Engineer: The target is a DUF2553 family protein from Bacillaceae, possibly just one domain of it: MSMIHIMNVTDKVIAKVRDDYVELYLQKERIGTVKFLEEGKVYDMIEGYEYEDNQILKLIDCAQEPIQYVEDCDLGWC

The starting binder is a nanobody: QVQLVESGGGLVQAEGSLRLSCLVSGDVDYLALAGWYRQAPGKQREFVARILNDDTTRYADSVRGRFTISKDNSKKTLYLQMGSLQPEDTAVYYCRLVLRRKYWGQGTQVTVSS

Modelled complex:
């Protein structure tokens, strides 16, 4: 059985503003985009990340295999 | 594959109550990040409430104190207890589940009359 841990990473995300959209980065990895359409903002997050109510959440599936520390596993999980 | 089916919507008078249910079917062992969103006519879909696997919750300011989100992992069901309903709560309510992929239900209409 896999267990998913959810971490709020909002304060560690870097935004890069482009002409008509925003790119979101965590530790130099692009984790999503924000597009400004006529109907409003559209958040497109890569797998493992979710935007919700002004928060960016990282979903970590750490129960499926032994948890090991790796540099790419931000915030010390996985 | 995972499917979400909402139920419990309908017409209710102001100050009334409704309980929405969202049944999750498919290969799902538990509800990791689950929530409710709503969309009123002419508005963008907005966040209502979410619950995490550890049962911590978050509510939009407009519903805090009136709505309660809960879940039952054994039944794979997400609930939204809505109290003190007002006409501005009229919307289509959607459940959302986020695991490795993101899933939406089809929506259930809630109409609050004055």
């Amino acid at each position: 059985m896999s267990m998913i841990h959810i971490m709020n990473v909002t304060d560690k995300v870097i935004a890069k503003v482009r002409d008509d959209y925003v790119e979101l980065y965590l530790q130099k990895e692009r984790i999503g985009t924000v597009k400004f359409l006529e109907e409003g903002k559209v958040y497109d997050m890569i797998e493992g990340y979710e935007y919700e109510d002004n928060q960016i959440l990282k979903l970590i599936d750490c129960a499926q295999e032994p948890i090991q520390y790796v540099e790419d596993c931000d915030l010390g999980w996985c | 594959q995972v499917q979400l089916v909402e139920s419990g919507g309908g017409l209710v008078q102001a100050e009334g109550s409704l309980r929405l249910s969202c049944l999750v079917s498919g290969d799902v062992d538990y509800l990791a990040l689950a929530g409710w969103y709503r969309q009123a006519p002419g508005k963008q879909r907005e966040f209502v409430a979410r619950i995490l696997n550890d049962d911590t919750t978050r509510y939009a300011d407009s519903v805090r104190g009136r709505f309660t989100i809960s879940k039952d992992n054994s039944k794979k069901t997400l609930y939204l207890q809505m109290g003190s309903l007002q006409p501005e709560d009229t919307a289509v309510y959607y459940c959302r589940l986020v695991l490795r992929r993101k899933y939406w239900g089809q929506g259930t209409q809630v109409t609050v009359s004055s």

What does the site look like?

Analyst: It is mostly strands, with hydrophobic target residues I4, I6 and L59 and acidic E50, E52 and D53. All three binder CDRs and some framework residues reach it. Numbering is sequential along each chain, not an antibody scheme. The structures and outcomes here are model predictions, so experiments may differ. Each trial makes a swap in the baseline, the best design so far.

Engineer: What is the predicted effect of L52I on binding?

Analyst: Improvement. Both side chains at this CDR2 position rest against target I6. Isoleucine's branching may fit better, though the contacts don't show why. L52I enters the baseline.

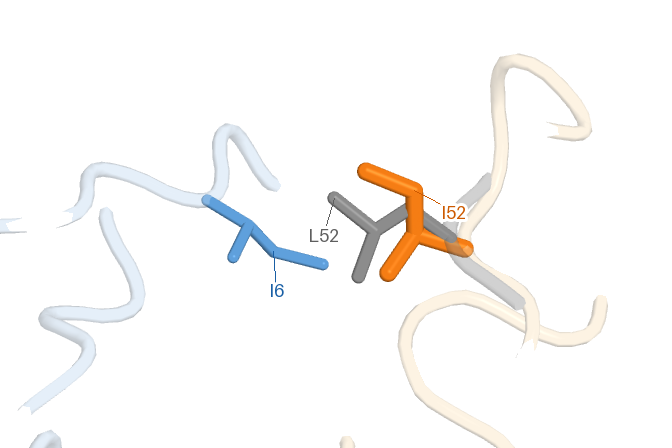
L52I beside target I6, with the old side chain gray, the new one orange and target residues blue. The close-ups each come from a single predicted structure, whose polar contacts are dashed; the text goes by what most predictions agree on, which may be fewer bonds.

Engineer: Could R50L, also in CDR2, boost affinity?

Analyst: No, predicted binding falls sharply. Arginine forms a salt bridge with target E52 and a hydrogen bond with Q55. Leucine can make neither, and no reliable pose emerges.

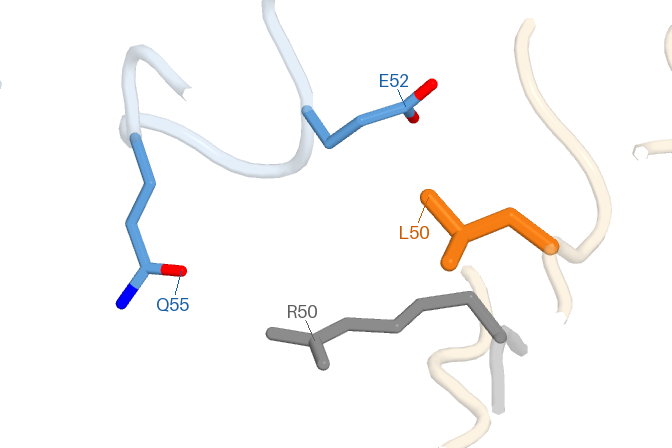
R50L with target E52 and Q55.

Engineer: I'm considering ordering Y30F, in CDR1. Should it bind better or worse than the baseline?

Analyst: Worse, by prediction. Tyrosine hydrogen-bonds to the backbone of target S2 and I4, while phenylalanine, lacking the hydroxyl, keeps no stable contact. Binder L33 also loses target L57, and binder L99 loses I4.

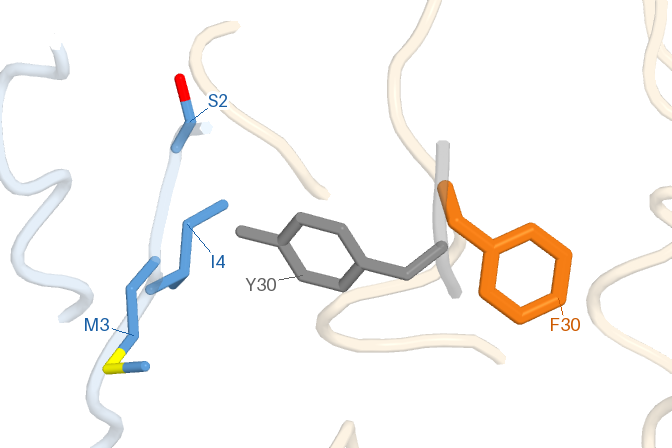
Y30F with target S2, M3 and I4.

Engineer: How would you sum up K102N, in CDR3?

Analyst: A steep predicted decline. Lysine pairs with target E50 and hydrogen-bonds to the Y49 backbone. Asparagine is shorter and neutral, and the binding pose becomes uncertain.

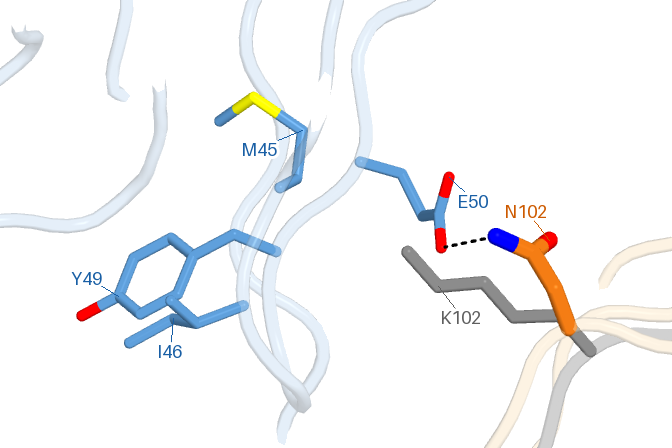
K102N with target M45, I46, Y49 and E50.

Engineer: Might V98F strengthen binding?

Analyst: No, it is expected to weaken it greatly. This CDR3 valine nestles against target E50 and L59. Phenylalanine yields no trustworthy pose, perhaps because the ring needs too much room.

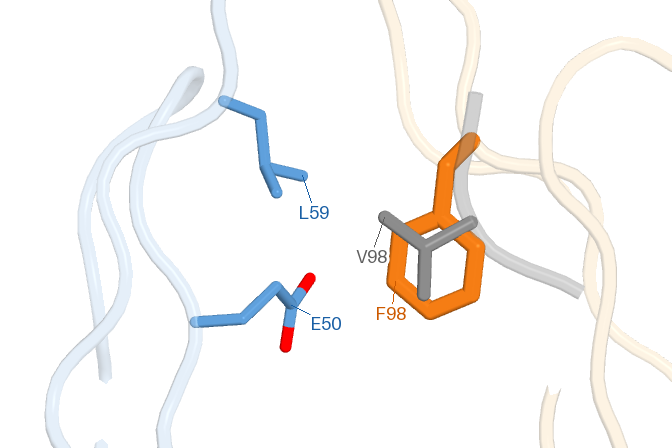
V98F with target E50 and L59.

Engineer: Would K102R be a better or worse order than the baseline?

Analyst: Better; predicted binding improves. Arginine keeps lysine's links to target E50 and Y49, packs against E50 and adds hydrogen bonds to the M45 and I46 backbone. Its broad guanidinium group probably reaches more acceptors. Binder Y37 also gains a hydrogen bond to target E52. K102R carries forward.

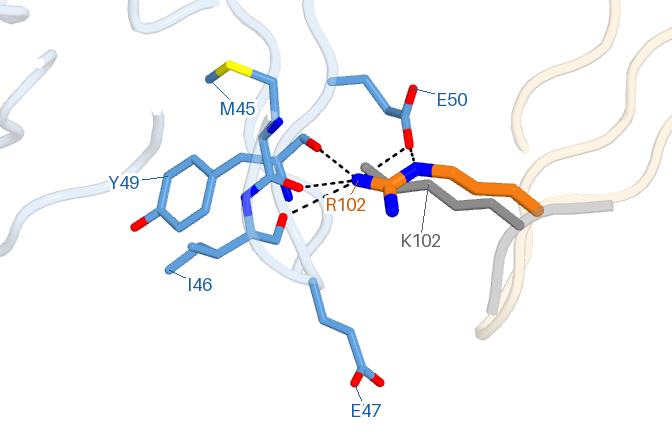
K102R with target M45, I46, E47, Y49 and E50.

Engineer: What's the short verdict on R50K?

Analyst: A large predicted decline. Arginine's hold on target E52 and Q55 gives way to an unresolved pose. Lysine keeps the charge, so arginine's reach and hydrogen-bonding geometry seem to matter too.

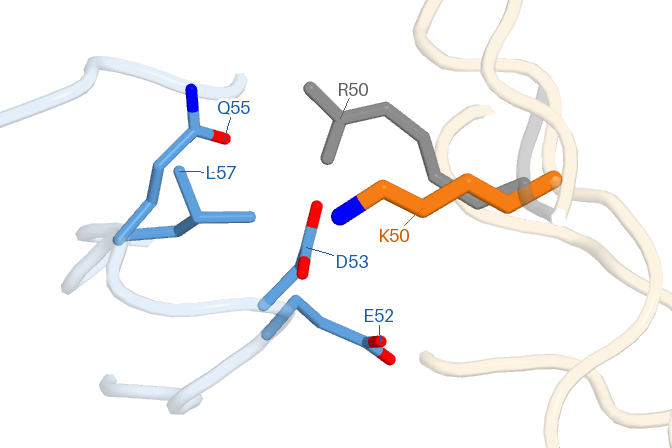
R50K with target E52, D53, Q55 and L57.

Engineer: Could V98F help now that the binder has R102?

Analyst: No, predicted binding again drops heavily. Valine still sits against target E50 and L59, and phenylalanine still gives no dependable pose, consistent with a tight space.

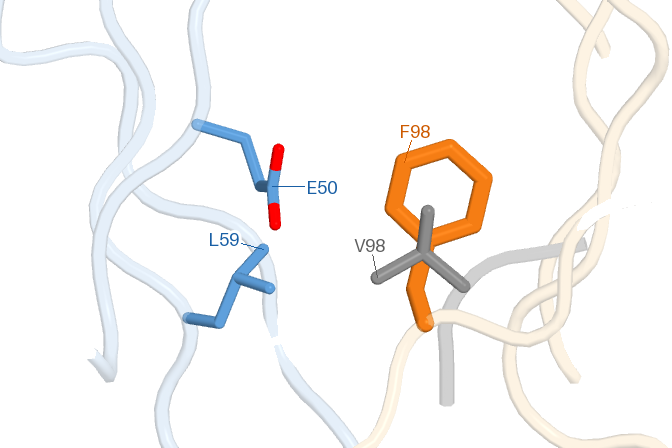
V98F in the R102 binder, with target E50 and L59.

Engineer: Is N53L, in CDR2, likely to bind better or worse?

Analyst: Neither; it is predicted to be about level. A hydrogen bond to the target I4 backbone is traded for packing against M3. Binder L33 loses target L59, and binder Y37 its bond to target E52. The new packing may offset those losses. N53 stays.

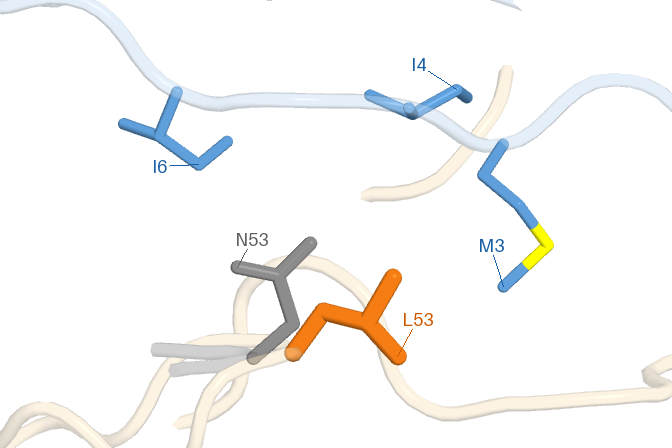
N53L with target M3, I4 and I6.

Engineer: A verdict on the predicted effect of Y30Q?

Analyst: Improvement. In this baseline, tyrosine hydrogen-bonds only to the backbone of target I4. Glutamine bonds to the S2 backbone as well and lies against I4. With phenylalanine's result, this suggests the exposed backbone favors a polar partner over a ring. Y30Q joins the baseline.

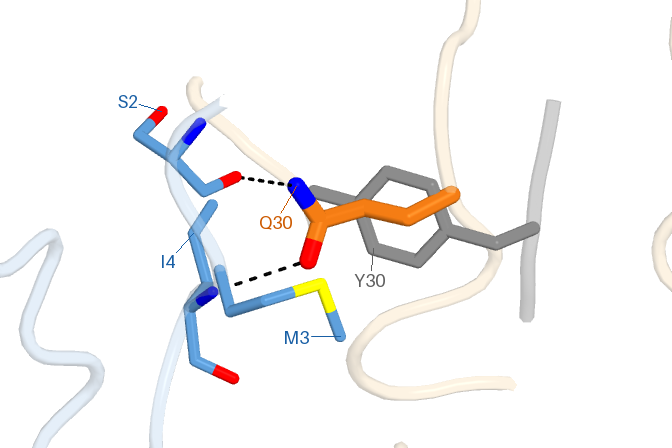
Y30Q with target S2, M3 and I4.

Engineer: Could R58S, in CDR2, raise affinity?

Analyst: No, it is predicted to lower it. Arginine makes a salt bridge and a backbone hydrogen bond with target D53, and packs against D53 and Q55. Serine manages only a hydrogen bond to D53. New packing of binder Y37 on target E52 and binder R50 on target L57 apparently can't compensate.

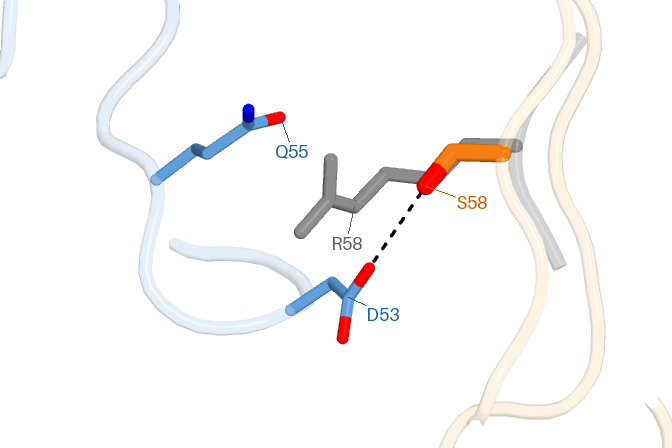
R58S with target D53 and Q55.

Engineer: And if I order R58K, better or worse?

Analyst: About the same, as modelled. Lysine preserves the salt bridge and backbone bond to target D53 and still touches Q55. Either long, positive side chain seems to serve. The baseline keeps R58.

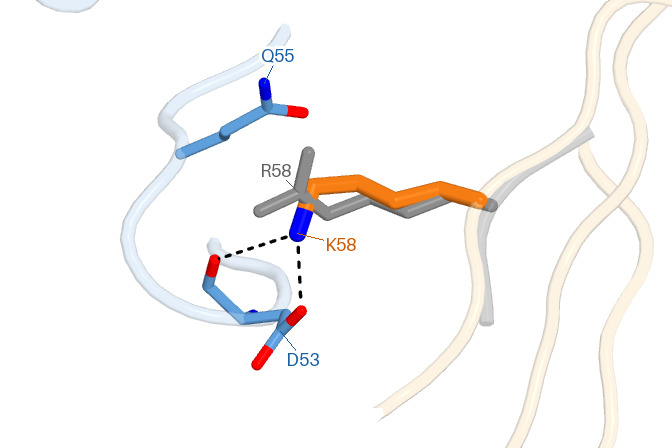
R58K with target D53 and Q55.

Engineer: Briefly, what does R96N in CDR3 do to binding?

Analyst: A predicted decline. The salt bridge to target E50 disappears, and asparagine only grazes target E52. Binder Y37 gains packing and binder R102 a salt bridge, both with target E52. But R102 lets go of target M45 and I46, and binder L99 of target I4, so R96 may help position the loop.

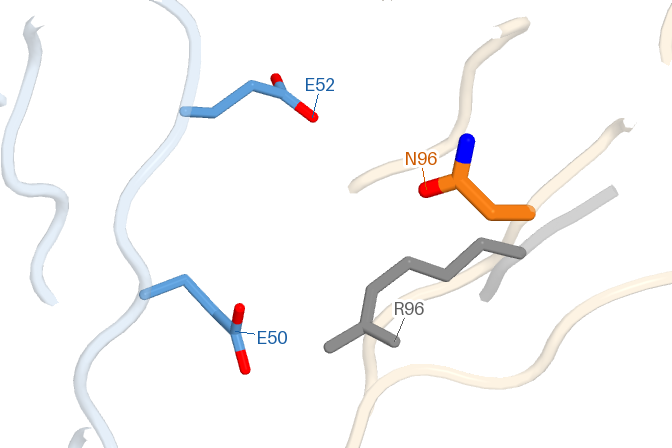
R96N with target E50 and E52.

Engineer: Might L33H, in CDR1, tighten binding?

Analyst: No, binding is predicted to be far weaker. Leucine lies against target E50, L57 and L59. Histidine leaves the pose undetermined, plausibly because a polar ring suits this largely greasy patch poorly.

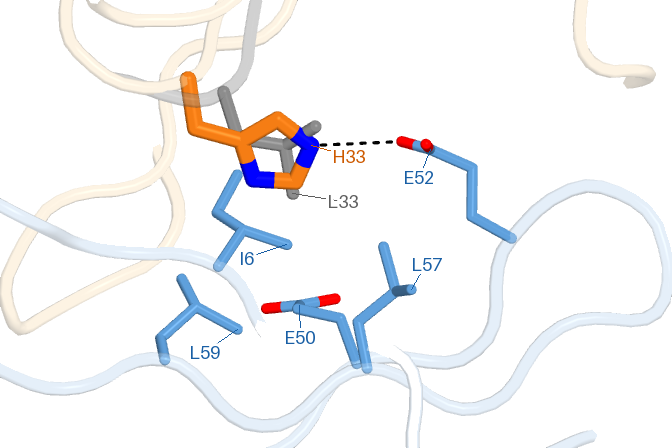
L33H with target I6, E50, E52, L57 and L59.

Engineer: How would L99W, in CDR3, compare as a design to order?

Analyst: Predicted binding is about equal. Both residues contact target I4, so the larger ring seems to fit without finding another partner. L99 remains.

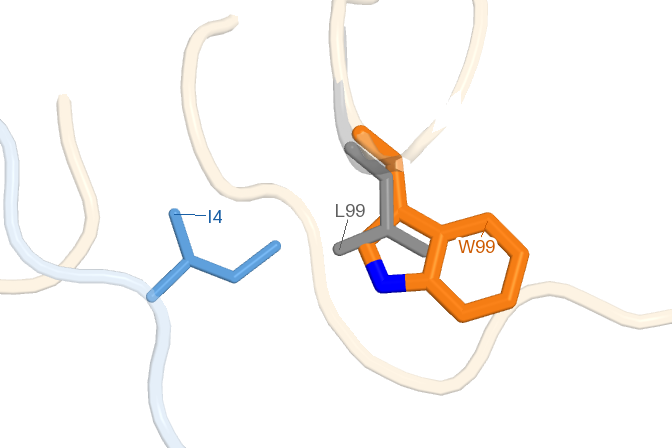
L99W with target I4.

Engineer: Your summary of R102S?

Analyst: A major predicted decline. Serine is uncharged and probably too short to replace arginine's bonds to target E50 and the M45, I46 and Y49 backbone. As with asparagine here, no convincing pose forms.

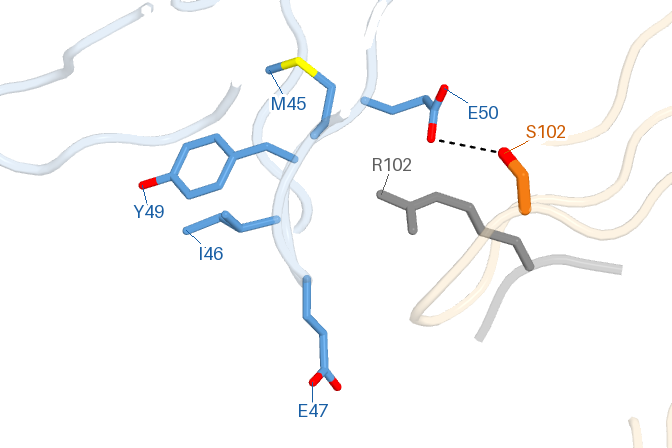
R102S with target M45, I46, E47, Y49 and E50.

Engineer: Could R100W, in CDR3, boost binding?

Analyst: No, predicted binding stays roughly level. Arginine hydrogen-bonds to target S2, packs against I4 and pairs with D61, whereas tryptophan merely brushes E47. The contacts don't explain why that costs so little. R100 is kept.

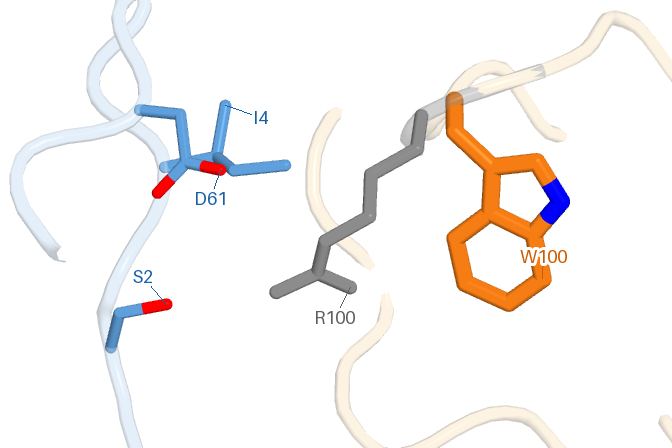
R100W with target S2, I4 and D61.

Engineer: Should I expect better or worse binding from R50E?

Analyst: Much worse, by prediction. Arginine's bonds to target E52 and Q55 give way to no credible pose. Glutamate probably repels E52, although leucine and lysine show that losing arginine is damaging enough.

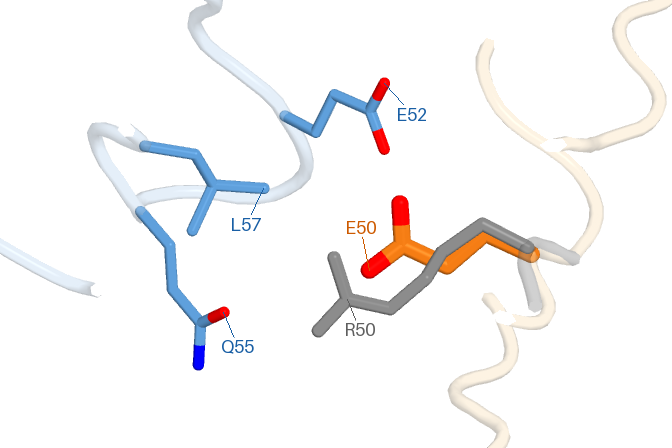
R50E with target E52, Q55 and L57.

Engineer: Which design comes out best?

Analyst: The one carrying Y30Q, L52I and K102R. It is predicted to bind far better than the start, with moderate confidence in its interface: QVQLVESGGGLVQAEGSLRLSCLVSGDVDQLALAGWYRQAPGKQREFVARIINDDTTRYADSVRGRFTISKDNSKKTLYLQMGSLQPEDTAVYYCRLVLRRRYWGQGTQVTVSS

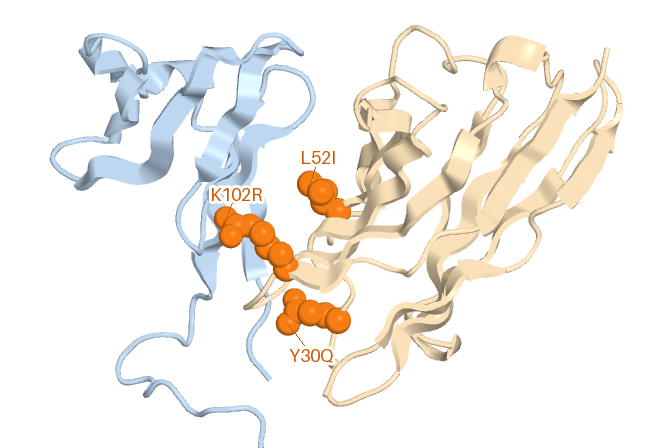
The final complex, with the target pale blue, the binder pale orange and side chains that differ from the start as orange spheres.

Engineer: So what does this target want from a binder?

Analyst: The predictions favor positive side chains facing its acidic residues. Binder R50 at target E52 and binder R102 at target E50 and the nearby backbone appear central, and arginine beats lysine at both. Binder R96 also pairs with target E50, while binder position 58 accepts arginine or lysine against target D53.

They also favor modest hydrophobic residues, with binder L33 and V98 against target L59 and binder I52 against target I6, plus glutamine at binder position 30 to hydrogen-bond with the target's N-terminal backbone. Binder positions 53, 99 and 100 tolerate the swaps tried, without gain.

In the binder, the predictions argue against replacing R50, putting short neutral residues at 58, 96 or 102, and using phenylalanine at 30 or 98 or histidine at 33.